# Editing a minibinder against a phenylalanyl-tRNA synthetase domain

A phenylalanine marked the middle of this site, lying on a strand between a leucine-rich helix face and an alanine-rich strand available for pairing. The target was a phenylalanyl tRNA synthetase beta chain core domain-containing protein from a Euryarchaeota archaeon, possibly one domain of it.

Target sequence: MIEARNVRHIAAAAMHHKAAFTEAKSLVLSLLRDVGRAGDVAPVEDGNFIPGRAASVMVEGHEVGRFGEVHPRILEAYSLVQPVIAFELDVGPLRPSGN

Starting minibinder, 94 residues: SSSSYRVEQIEVDGRPIFKIIDKNGEVVVLIMGDDFSAEELKKGAEHMAKNIEEGMKEASESGSVSSREVLAILLKAFLKMALFLLALKELEEQ

Structure prediction before any mutation:
Amino acid sequence: MIEARNVRHIAAAAMHHKAAFTEAKSLVLSLLRDVGRAGDVAPVEDGNFIPGRAASVMVEGHEVGRFGEVHPRILEAYSLVQPVIAFELDVGPLRPSGN
Amino acid sequence: SSSSYRVEQIEVDGRPIFKIIDKNGEVVVLIMGDDFSAEELKKGAEHMAKNIEEGMKEASESGSVSSREVLAILLKAFLKMALFLLALKELEEQ
């Protein structure tokens, strides 16, 4: 499903009946703006997501997470029948001393 | 109080996964994590479910809730859960 890239990850997959990547990207950028953090999203290649429908979240030069539309092969493996958007956060960069 | 969302734990390949389920019995969120206990993830899932309920109630005050509004509520609740779990871990390390 969602692969770990650091020691600690938290991830959520939302069951959504519509493709949501473009809206998710817009919302993530809005949230970064709202909290006053220097951040952006960038395209990423990640086998858990549909090509072209995944992005990394960059905050202050560090990748803190990823989001994207879950690849159909993952949906089939878990018997999911509708589009799924997933978000991952690497909590290591979020520790008070590290962020 | 009567919550519109409930949390249910399942196990896949020895790993705890938490579902947030709406009043119609539909799974709306799946939650998993690395290096968190099942108890920590359960508390996180309950925190997220509470924030989803609060967000949906607030958004519905003006009528129907759009797909974009639902996604925004879910994303904000997810971020709040992540911060909650980080704070929980720091208390355990004291």
């Amino acid at each position: 499903m969602i692969e770990a890239r650091n020691v600690r990850h938290i991830a959520a997959a939302a069951m959504h009946h519509k493709a949501a990547f473009t809206e998710a990207k817009s919302l993530v950028l809005s949230l970064l703006r709202d909290v006053g953090r220097a951040g952006d999203v960038a395209p990423v290649e990640d086998g858990n997501f549909i090509p072209g429908r995944a992005a990394s979240v960059m905050v202050e030069g560090h990748e803190v997470g990823r989001f994207g539309e879950v690849h159909p092969r993952i949906l089939e493996a878990y018997s999911l029948v509708q589009p799924v958007i997933a978000f991952e956060l690497d909590v290591g960069p979020l520790r008070p001393s590290g962020n | 109080s009567s919550s519109s969302y409930r949390v249910e734990q399942i196990e896949v390949d020895g790993r705890p996964i938490f579902k947030i389920i709406d009043k119609n019995g539909e799974v709306v969120v799946l939650i998993m994590g690395d290096d968190f206990s099942a108890e920590e993830l359960k508390k996180g899932a309950e925190h997220m479910a509470k924030n989803i309920e609060e967000g949906m109630k607030e958004a519905s005050e003006s009528g129907s809730v759009s797909s974009r509004e639902v996604l925004a509520i879910l994303l904000k609740a997810f971020l709040k859960m992540a911060l909650f779990l980080l704070a929980l871990k720091e208390l355990e390390e004291q």

All structures here were modelled, and every binding effect is a prediction drawn from them.

At the start, the binder's third strand paired with target His9, Ala11, Ala13 and Met15 through backbone hydrogen bonds. Its second helix laid Leu71, Leu75 and Phe78 around target Phe87, while binder Asp35 and Glu93 formed salt bridges with target Arg8. This design served as the current lead.

## 1. Leu75Ile

According to the prediction, Leu75Ile made the binder no better or worse at holding the target. On the second helix, leucine had packed against target Leu27, Val28, Leu31 and Phe87. Isoleucine kept Leu27 and Phe87 and exchanged the others for Ala24, while binder Leu71 lost Phe87. The patch apparently accepted a differently branched hydrophobe of equal size. The edit was not kept.

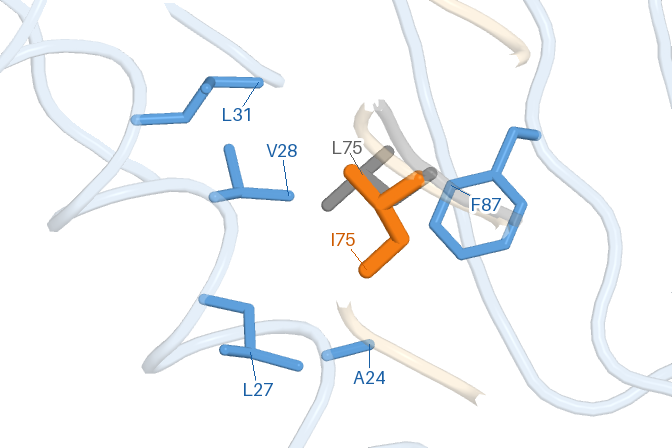
Leu75Ile with target Ala24, Leu27, Val28, Leu31 and Phe87, with the old side chain gray, the new one orange and target residues blue. Dashes in these pictures mark polar contacts in a single prediction; only those that persist from model to model count as bonds in the text.

## 2. Leu71Tyr/Ala82Thr

Leu71Tyr/Ala82Thr probably left the binder holding the target far less tightly. Both positions lay on the second helix, where Leu71 had nestled against target Glu23, Ala24, Leu27 and Phe87, and Ala82 had grazed Ile10 and Leu89. The variant had no reliable placement. Both edits added bulk and a hydroxyl, so either might have disturbed the packing.

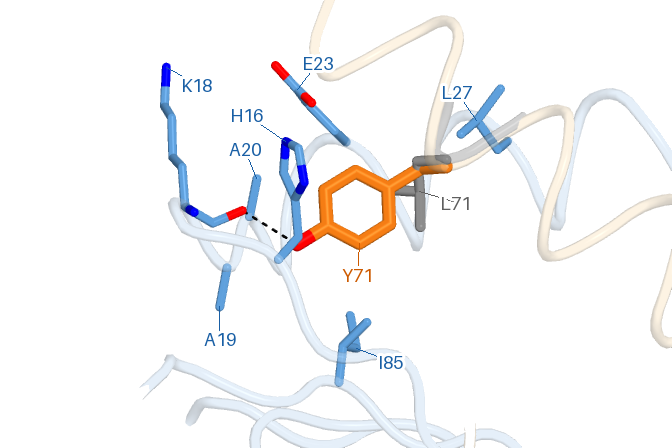
Leu71Tyr with target His16, Lys18, Ala19, Ala20, Glu23, Leu27 and Ile85.

## 3. Arg68Glu/Phe78Leu

Given Arg68Glu/Phe78Leu, the variant was expected to fall far short of the current lead. Arg68 had hydrogen-bonded to target Ser26 and leaned on Leu27. Phe78 had spanned target Ile10, Ala11, Ala12, Phe87, Glu88 and Leu89. No convincing complex emerged, and the charge reversal near target Glu23 could not be separated from the loss of the ring.

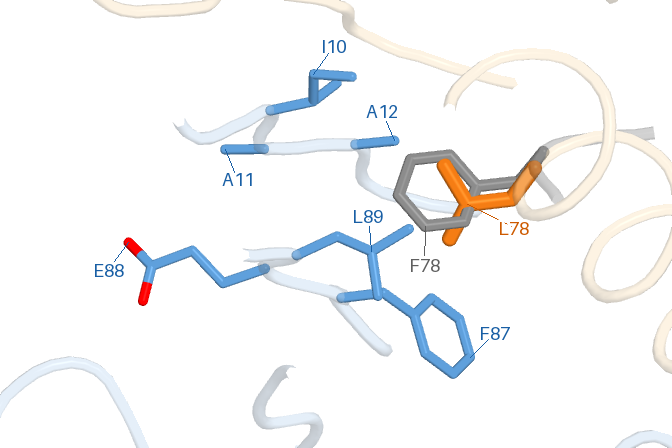
Phe78Leu with target Ile10, Ala11, Ala12, Phe87, Glu88 and Leu89.

## 4. Leu71Tyr

What Leu71Tyr alone did to predicted binding was reduce it sharply. The model again settled on no dependable arrangement, so this edit sufficed to reproduce the outcome of design 2, leaving the effect of Ala82Thr unknown. A rigid phenol was probably too large for the space between target Ala24, Leu27 and Phe87.

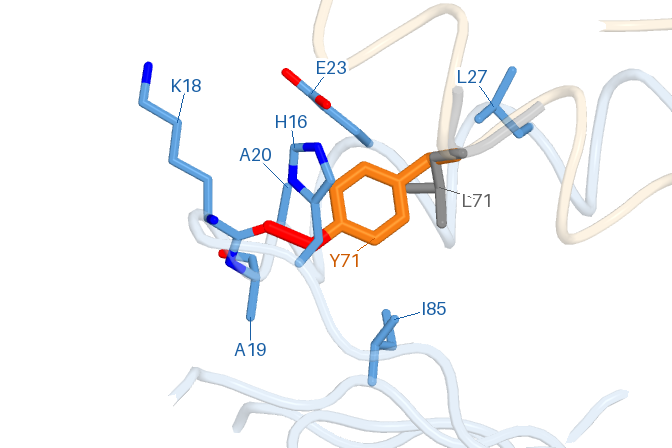
Leu71Tyr with target His16, Lys18, Ala19, Ala20, Glu23, Leu27 and Ile85.

## 5. Glu90Phe

I read Glu90Phe as a non-event for predicted binding. Neither side chain, near the end of the second helix, touched the target consistently, although binder Leu86 slipped away from target Arg95. The ring seemed to have nothing to pack against, and the lead stayed unchanged.

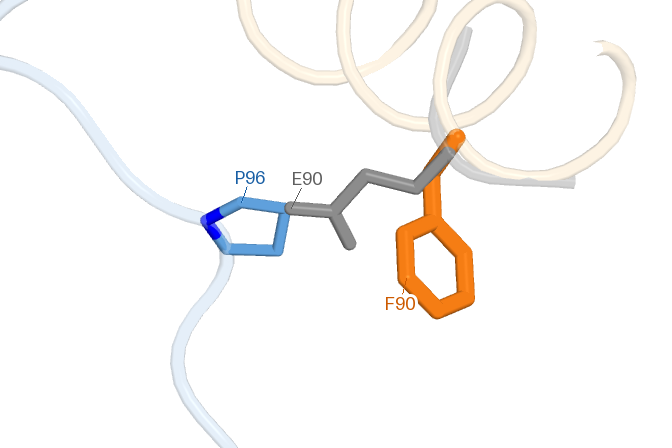
Glu90Phe with target Pro96.

## 6. Met48Ala

The model placed Met48Ala far below the current lead. Methionine, on the first helix, had only brushed target Ala12, yet with alanine the complex could not be placed with confidence. So light a contact hardly explained the loss. The long side chain may also have filled space that supported the binder's fold.

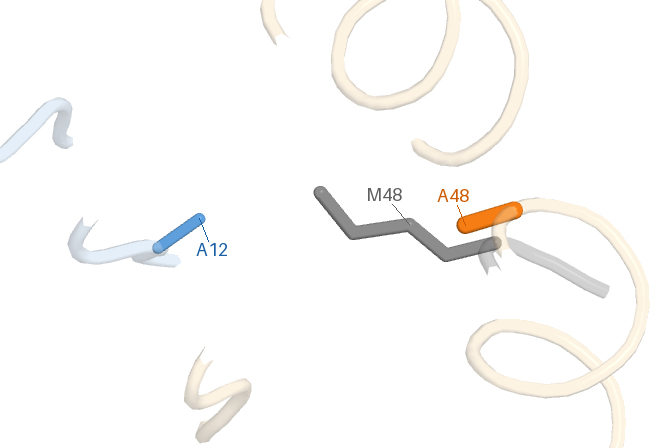
Met48Ala with target Ala12.

## 7. Ile31Trp

By the prediction, Ile31Trp made the binder much worse at holding the target. Ile31 sat in the pairing strand, just touching target Ile10, Ala11 and Ala12. The variant gave no trustworthy pose, perhaps because the large indole crowded strands that needed to lie close together.

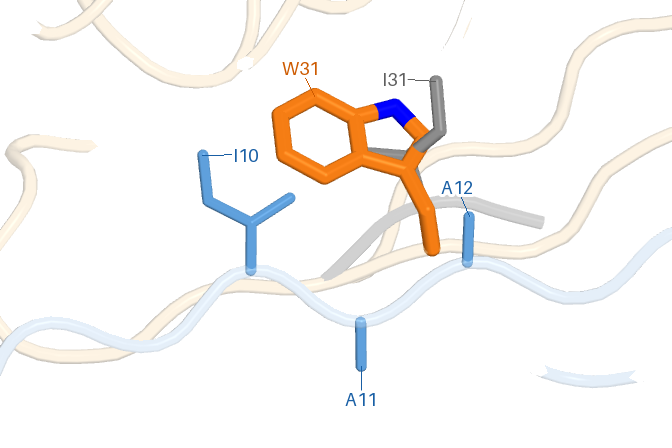
Ile31Trp with target Ile10, Ala11 and Ala12.

## 8. Gly33Leu

Gly33Leu probably left the binder gripping the target much more weakly. This glycine, in the same strand, had skimmed target His9 and Ile10, and leucine left the docking uncertain. There may have been no room for its side chain, or the backbone may have needed glycine's freedom.

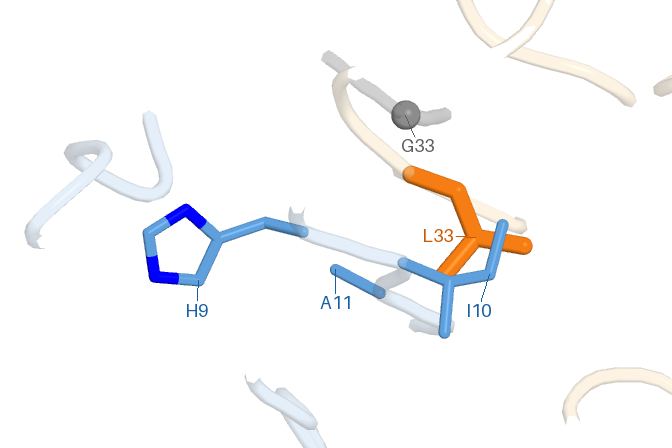
Gly33Leu with target His9, Ile10 and Ala11, the variant laid onto the earlier design's pose.

## 9. Leu71Ala/Lys89Arg

With Leu71Ala/Lys89Arg, the variant was expected to trail the current lead badly. Alanine removed most of the side chain that had met target Leu27 and Phe87. Lys89, late in the second helix, had rested against the like-charged target Arg8, and arginine preserved that charge. No firm pose resulted. Lost packing seemed the likelier cause, though neither edit was isolated.

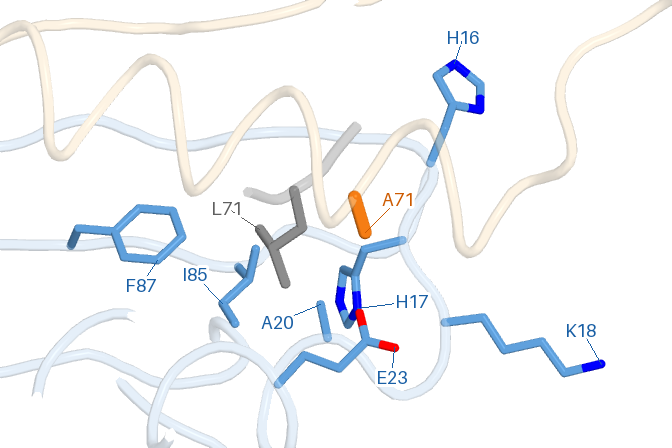
Leu71Ala with target His16, His17, Lys18, Ala20, Glu23, Ile85 and Phe87.

## 10. Met32Phe/Leu71Ala

The computed effect of Met32Phe/Leu71Ala was a steep drop in binding. Met32 had paired with target Ala11 through its backbone, which phenylalanine could in principle also do, but the complex was unresolved. Sharing Leu71Ala with design 9 strengthened the suspicion that alanine was too small there, without proving it.

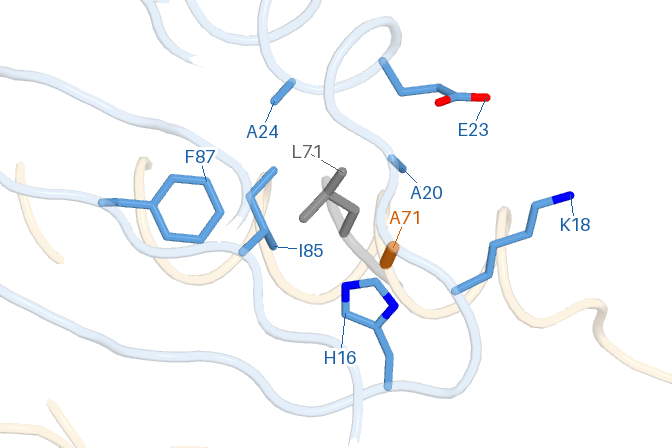
Leu71Ala with target His16, Lys18, Ala20, Glu23, Ala24, Ile85 and Phe87.

## 11. Glu93Asp

As I saw it, Glu93Asp left predicted binding essentially unchanged. Glutamate, at the end of the second helix, had formed salt bridges with target Arg8 and Arg95, whereas the shorter aspartate made no lasting contact. Binder Leu30 gained target Leu80, and binder Leu86 lost Leu94. The bridges seemed to be worth little, as is common for exposed ion pairs. The edit was not kept.

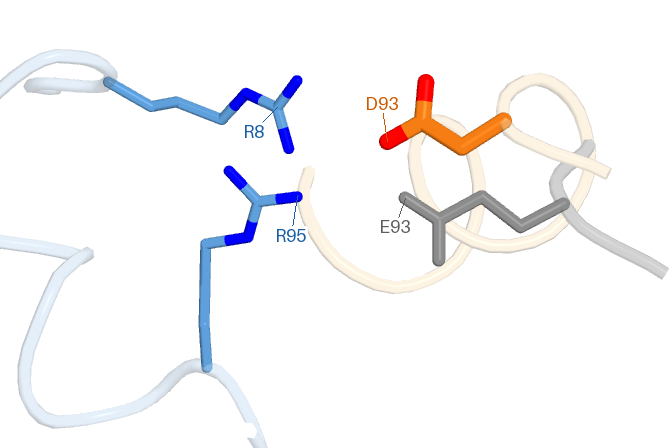
Glu93Asp with target Arg8 and Arg95.

## 12. Asp34Ser

Asp34Ser came out level with the current lead in computed binding. At the end of the pairing strand, serine retained aspartate's backbone hydrogen bond with target His9 and added another to that residue's backbone. The extra bond brought no evident benefit, possibly because it competed with water. The starting design remained the lead.

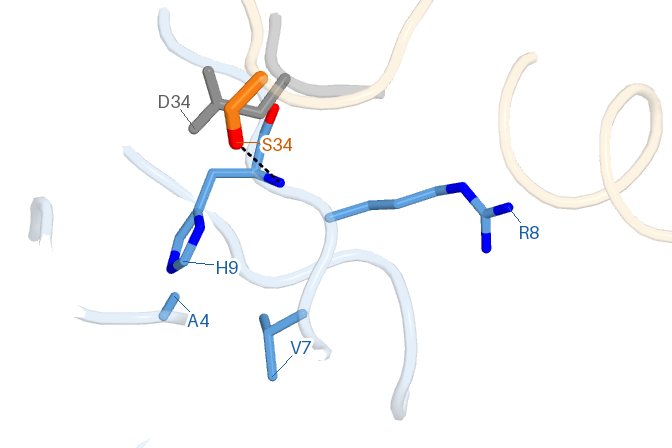
Asp34Ser with target Ala4, Val7, Arg8 and His9.

## 13. Asp35Leu/Phe78Ile

According to the prediction, Asp35Leu/Phe78Ile greatly weakened the binder's hold. Leucine removed the loop charge that had paired with target Arg8, and isoleucine replaced the ring lying across both target strands. No credible pose remained. As in design 3, a smaller aliphatic residue at 78 accompanied a large loss, but the partner edit prevented assigning blame.

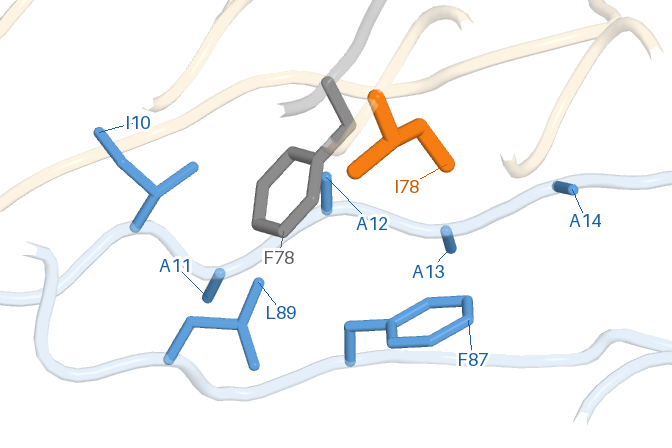
Phe78Ile with target Ile10, Ala11, Ala12, Ala13, Ala14, Phe87 and Leu89.

## 14. Asp34Gln/Leu75Gln

Asp34Gln/Leu75Gln probably left the binder far more loosely attached. The model could not position it reliably. Position 34 had bonded to target His9 through its backbone and had tolerated serine, whereas Leu75 had sat among target Leu27, Val28, Leu31 and Phe87. Burying a polar amide there was the more plausible, though unisolated, cause.

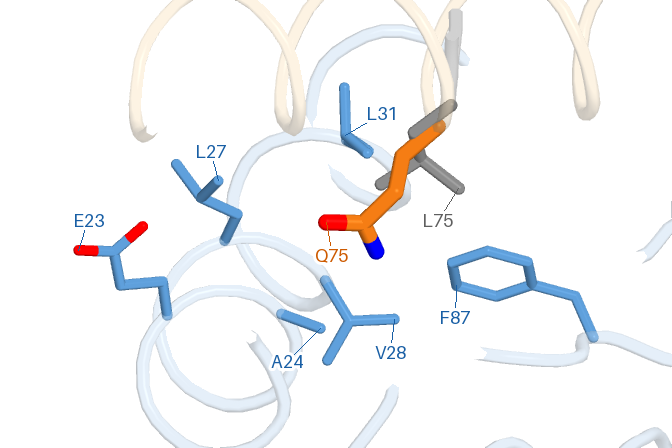
Leu75Gln with target Glu23, Ala24, Leu27, Val28, Leu31 and Phe87.

## 15. Met48Phe/Leu86Glu

Given Met48Phe/Leu86Glu, the variant was expected to surpass the current lead. Phe48 packed against target Ala12, which methionine had only brushed. On the second helix, Glu86 touched target Val91 and Arg95, where leucine had touched Leu94 and Arg95. Binder Asp35 gained a backbone hydrogen bond to Arg8, and binder Glu93 lost its bridge to Arg95.

Fuller packing at 48 would fit the loss seen with alanine, while glutamate may have suited the arginine-rich surroundings. Neither could be credited alone. Both edits were carried forward as the current lead.

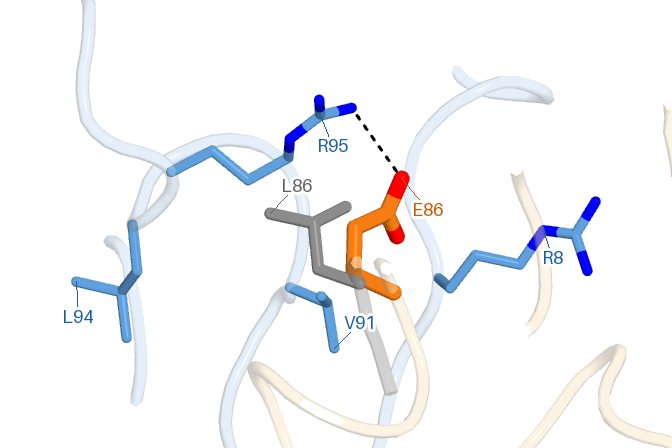
Leu86Glu with target Arg8, Val91, Leu94 and Arg95.

## 16. Val29Phe/Phe78Tyr

What Val29Phe/Phe78Tyr did to predicted binding was cut it severely. In the pairing strand, Val29 had grazed target Ala12, Ala13 and Met15, and Phe29 packed on Ala14. Tyr78 hydrogen-bonded to the backbones of target Ile10 and Leu89 but gave up Phe87 and Glu88. The pose shifted, with binder Leu71 leaving Ala24 and Leu27, and binder Asp35 losing its backbone bond to Arg8. Either larger side chain could have displaced the binder, and the new bonds evidently did not compensate.

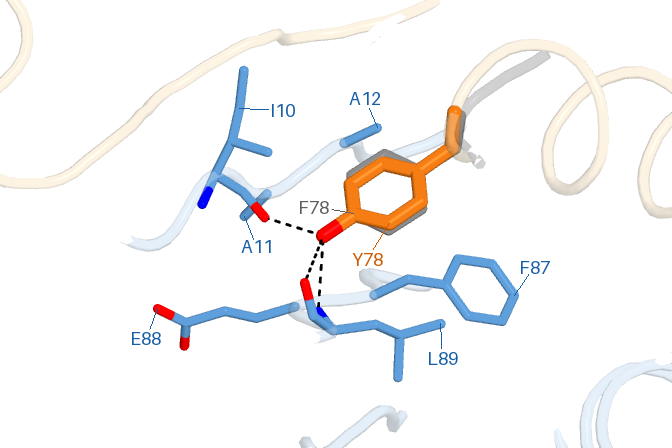
Phe78Tyr with target Ile10, Ala11, Ala12, Phe87, Glu88 and Leu89.

## 17. Asp34Lys

I read Asp34Lys as a gain for predicted binding. Lysine kept the backbone hydrogen bond with target His9, though not the packing that aspartate had against it in the current lead. Binder Val70 and Leu74 newly reached target His17, while binder Asp35 lost its backbone bond to Arg8. The local contacts did not explain the gain, although a subtle reseating of the binder may have contributed. The edit joined Met48Phe/Leu86Glu in the current lead.

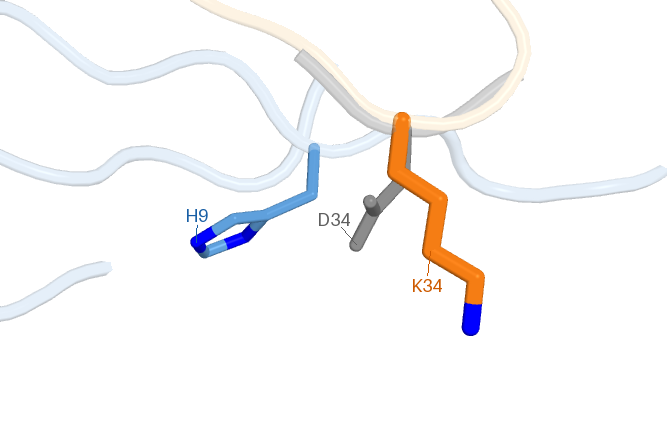
Asp34Lys with target His9.

## 18. Val28Asp

The model placed Val28Asp below the current lead. This residue of the binder's pairing strand kept its backbone bond with target Met15. Elsewhere, binder Phe48 lost Ala12, Arg68 lost its bond to Ser26, and Leu74 lost His17. Aspartate favors strands less than valine does and may have unsettled the binder's seating.

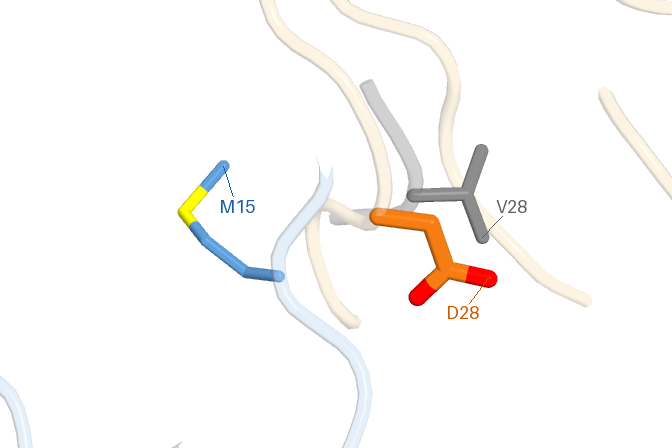
Binder Val28Asp with target Met15.

## 19. Leu41His

By the prediction, Leu41His made the binder far worse at holding the target. Leu41, on the first helix, had made only glancing contact with target Ile10, and histidine left no well-defined complex. That contact alone did not account for the result, but a polar ring may have disrupted the binder's hydrophobic core.

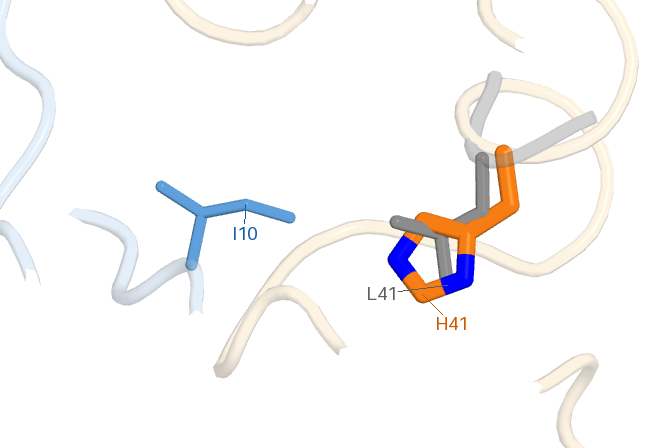
Leu41His with target Ile10, the variant laid onto the earlier design's pose.

## The final design and what the target wants

The best design was number 17, carrying Asp34Lys/Met48Phe/Leu86Glu. It was predicted to bind far better than the start, with a confidently modelled interface.

Final sequence: SSSSYRVEQIEVDGRPIFKIIDKNGEVVVLIMGKDFSAEELKKGAEHFAKNIEEGMKEASESGSVSSREVLAILLKAFLKMALFLEALKELEEQ

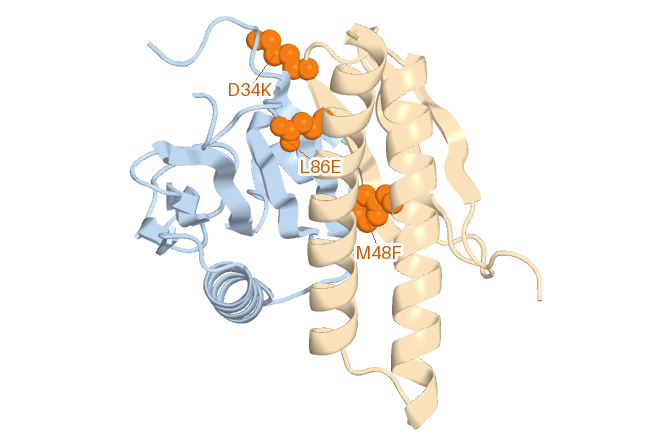
The whole final complex, with the target pale blue, the binder pale orange and side chains that differ from the start as orange spheres.

The predictions favored a close strand pairing, with binder positions 28, 30, 32 and 34 bonded to the backbones of target Met15, Ala13, Ala11 and His9. Along that strand they preferred valine to aspartate at 28, isoleucine to tryptophan at 31, glycine to leucine at 33, and lysine at 34.

Beside it, they favored well-fitted hydrophobes: binder Leu71 and either leucine or isoleucine at 75 against target Leu27 and Phe87, and binder Phe78 across the target's strands. Every variant that changed 78 fared badly, although each carried another edit. Light contacts mattered too, with Leu41 and a large hydrophobe at 48 probably supporting the fold. Phe48 and Glu86 were favored as a pair.

The rim appeared more forgiving. Binder positions 90 and 93 tolerated the changes tried, and in the final model binder Glu40 supplied the salt bridge to target Arg8. The predictions argued against crowding the paired strands, enlarging Leu71 to tyrosine and, more tentatively, shrinking the central hydrophobes or making them polar.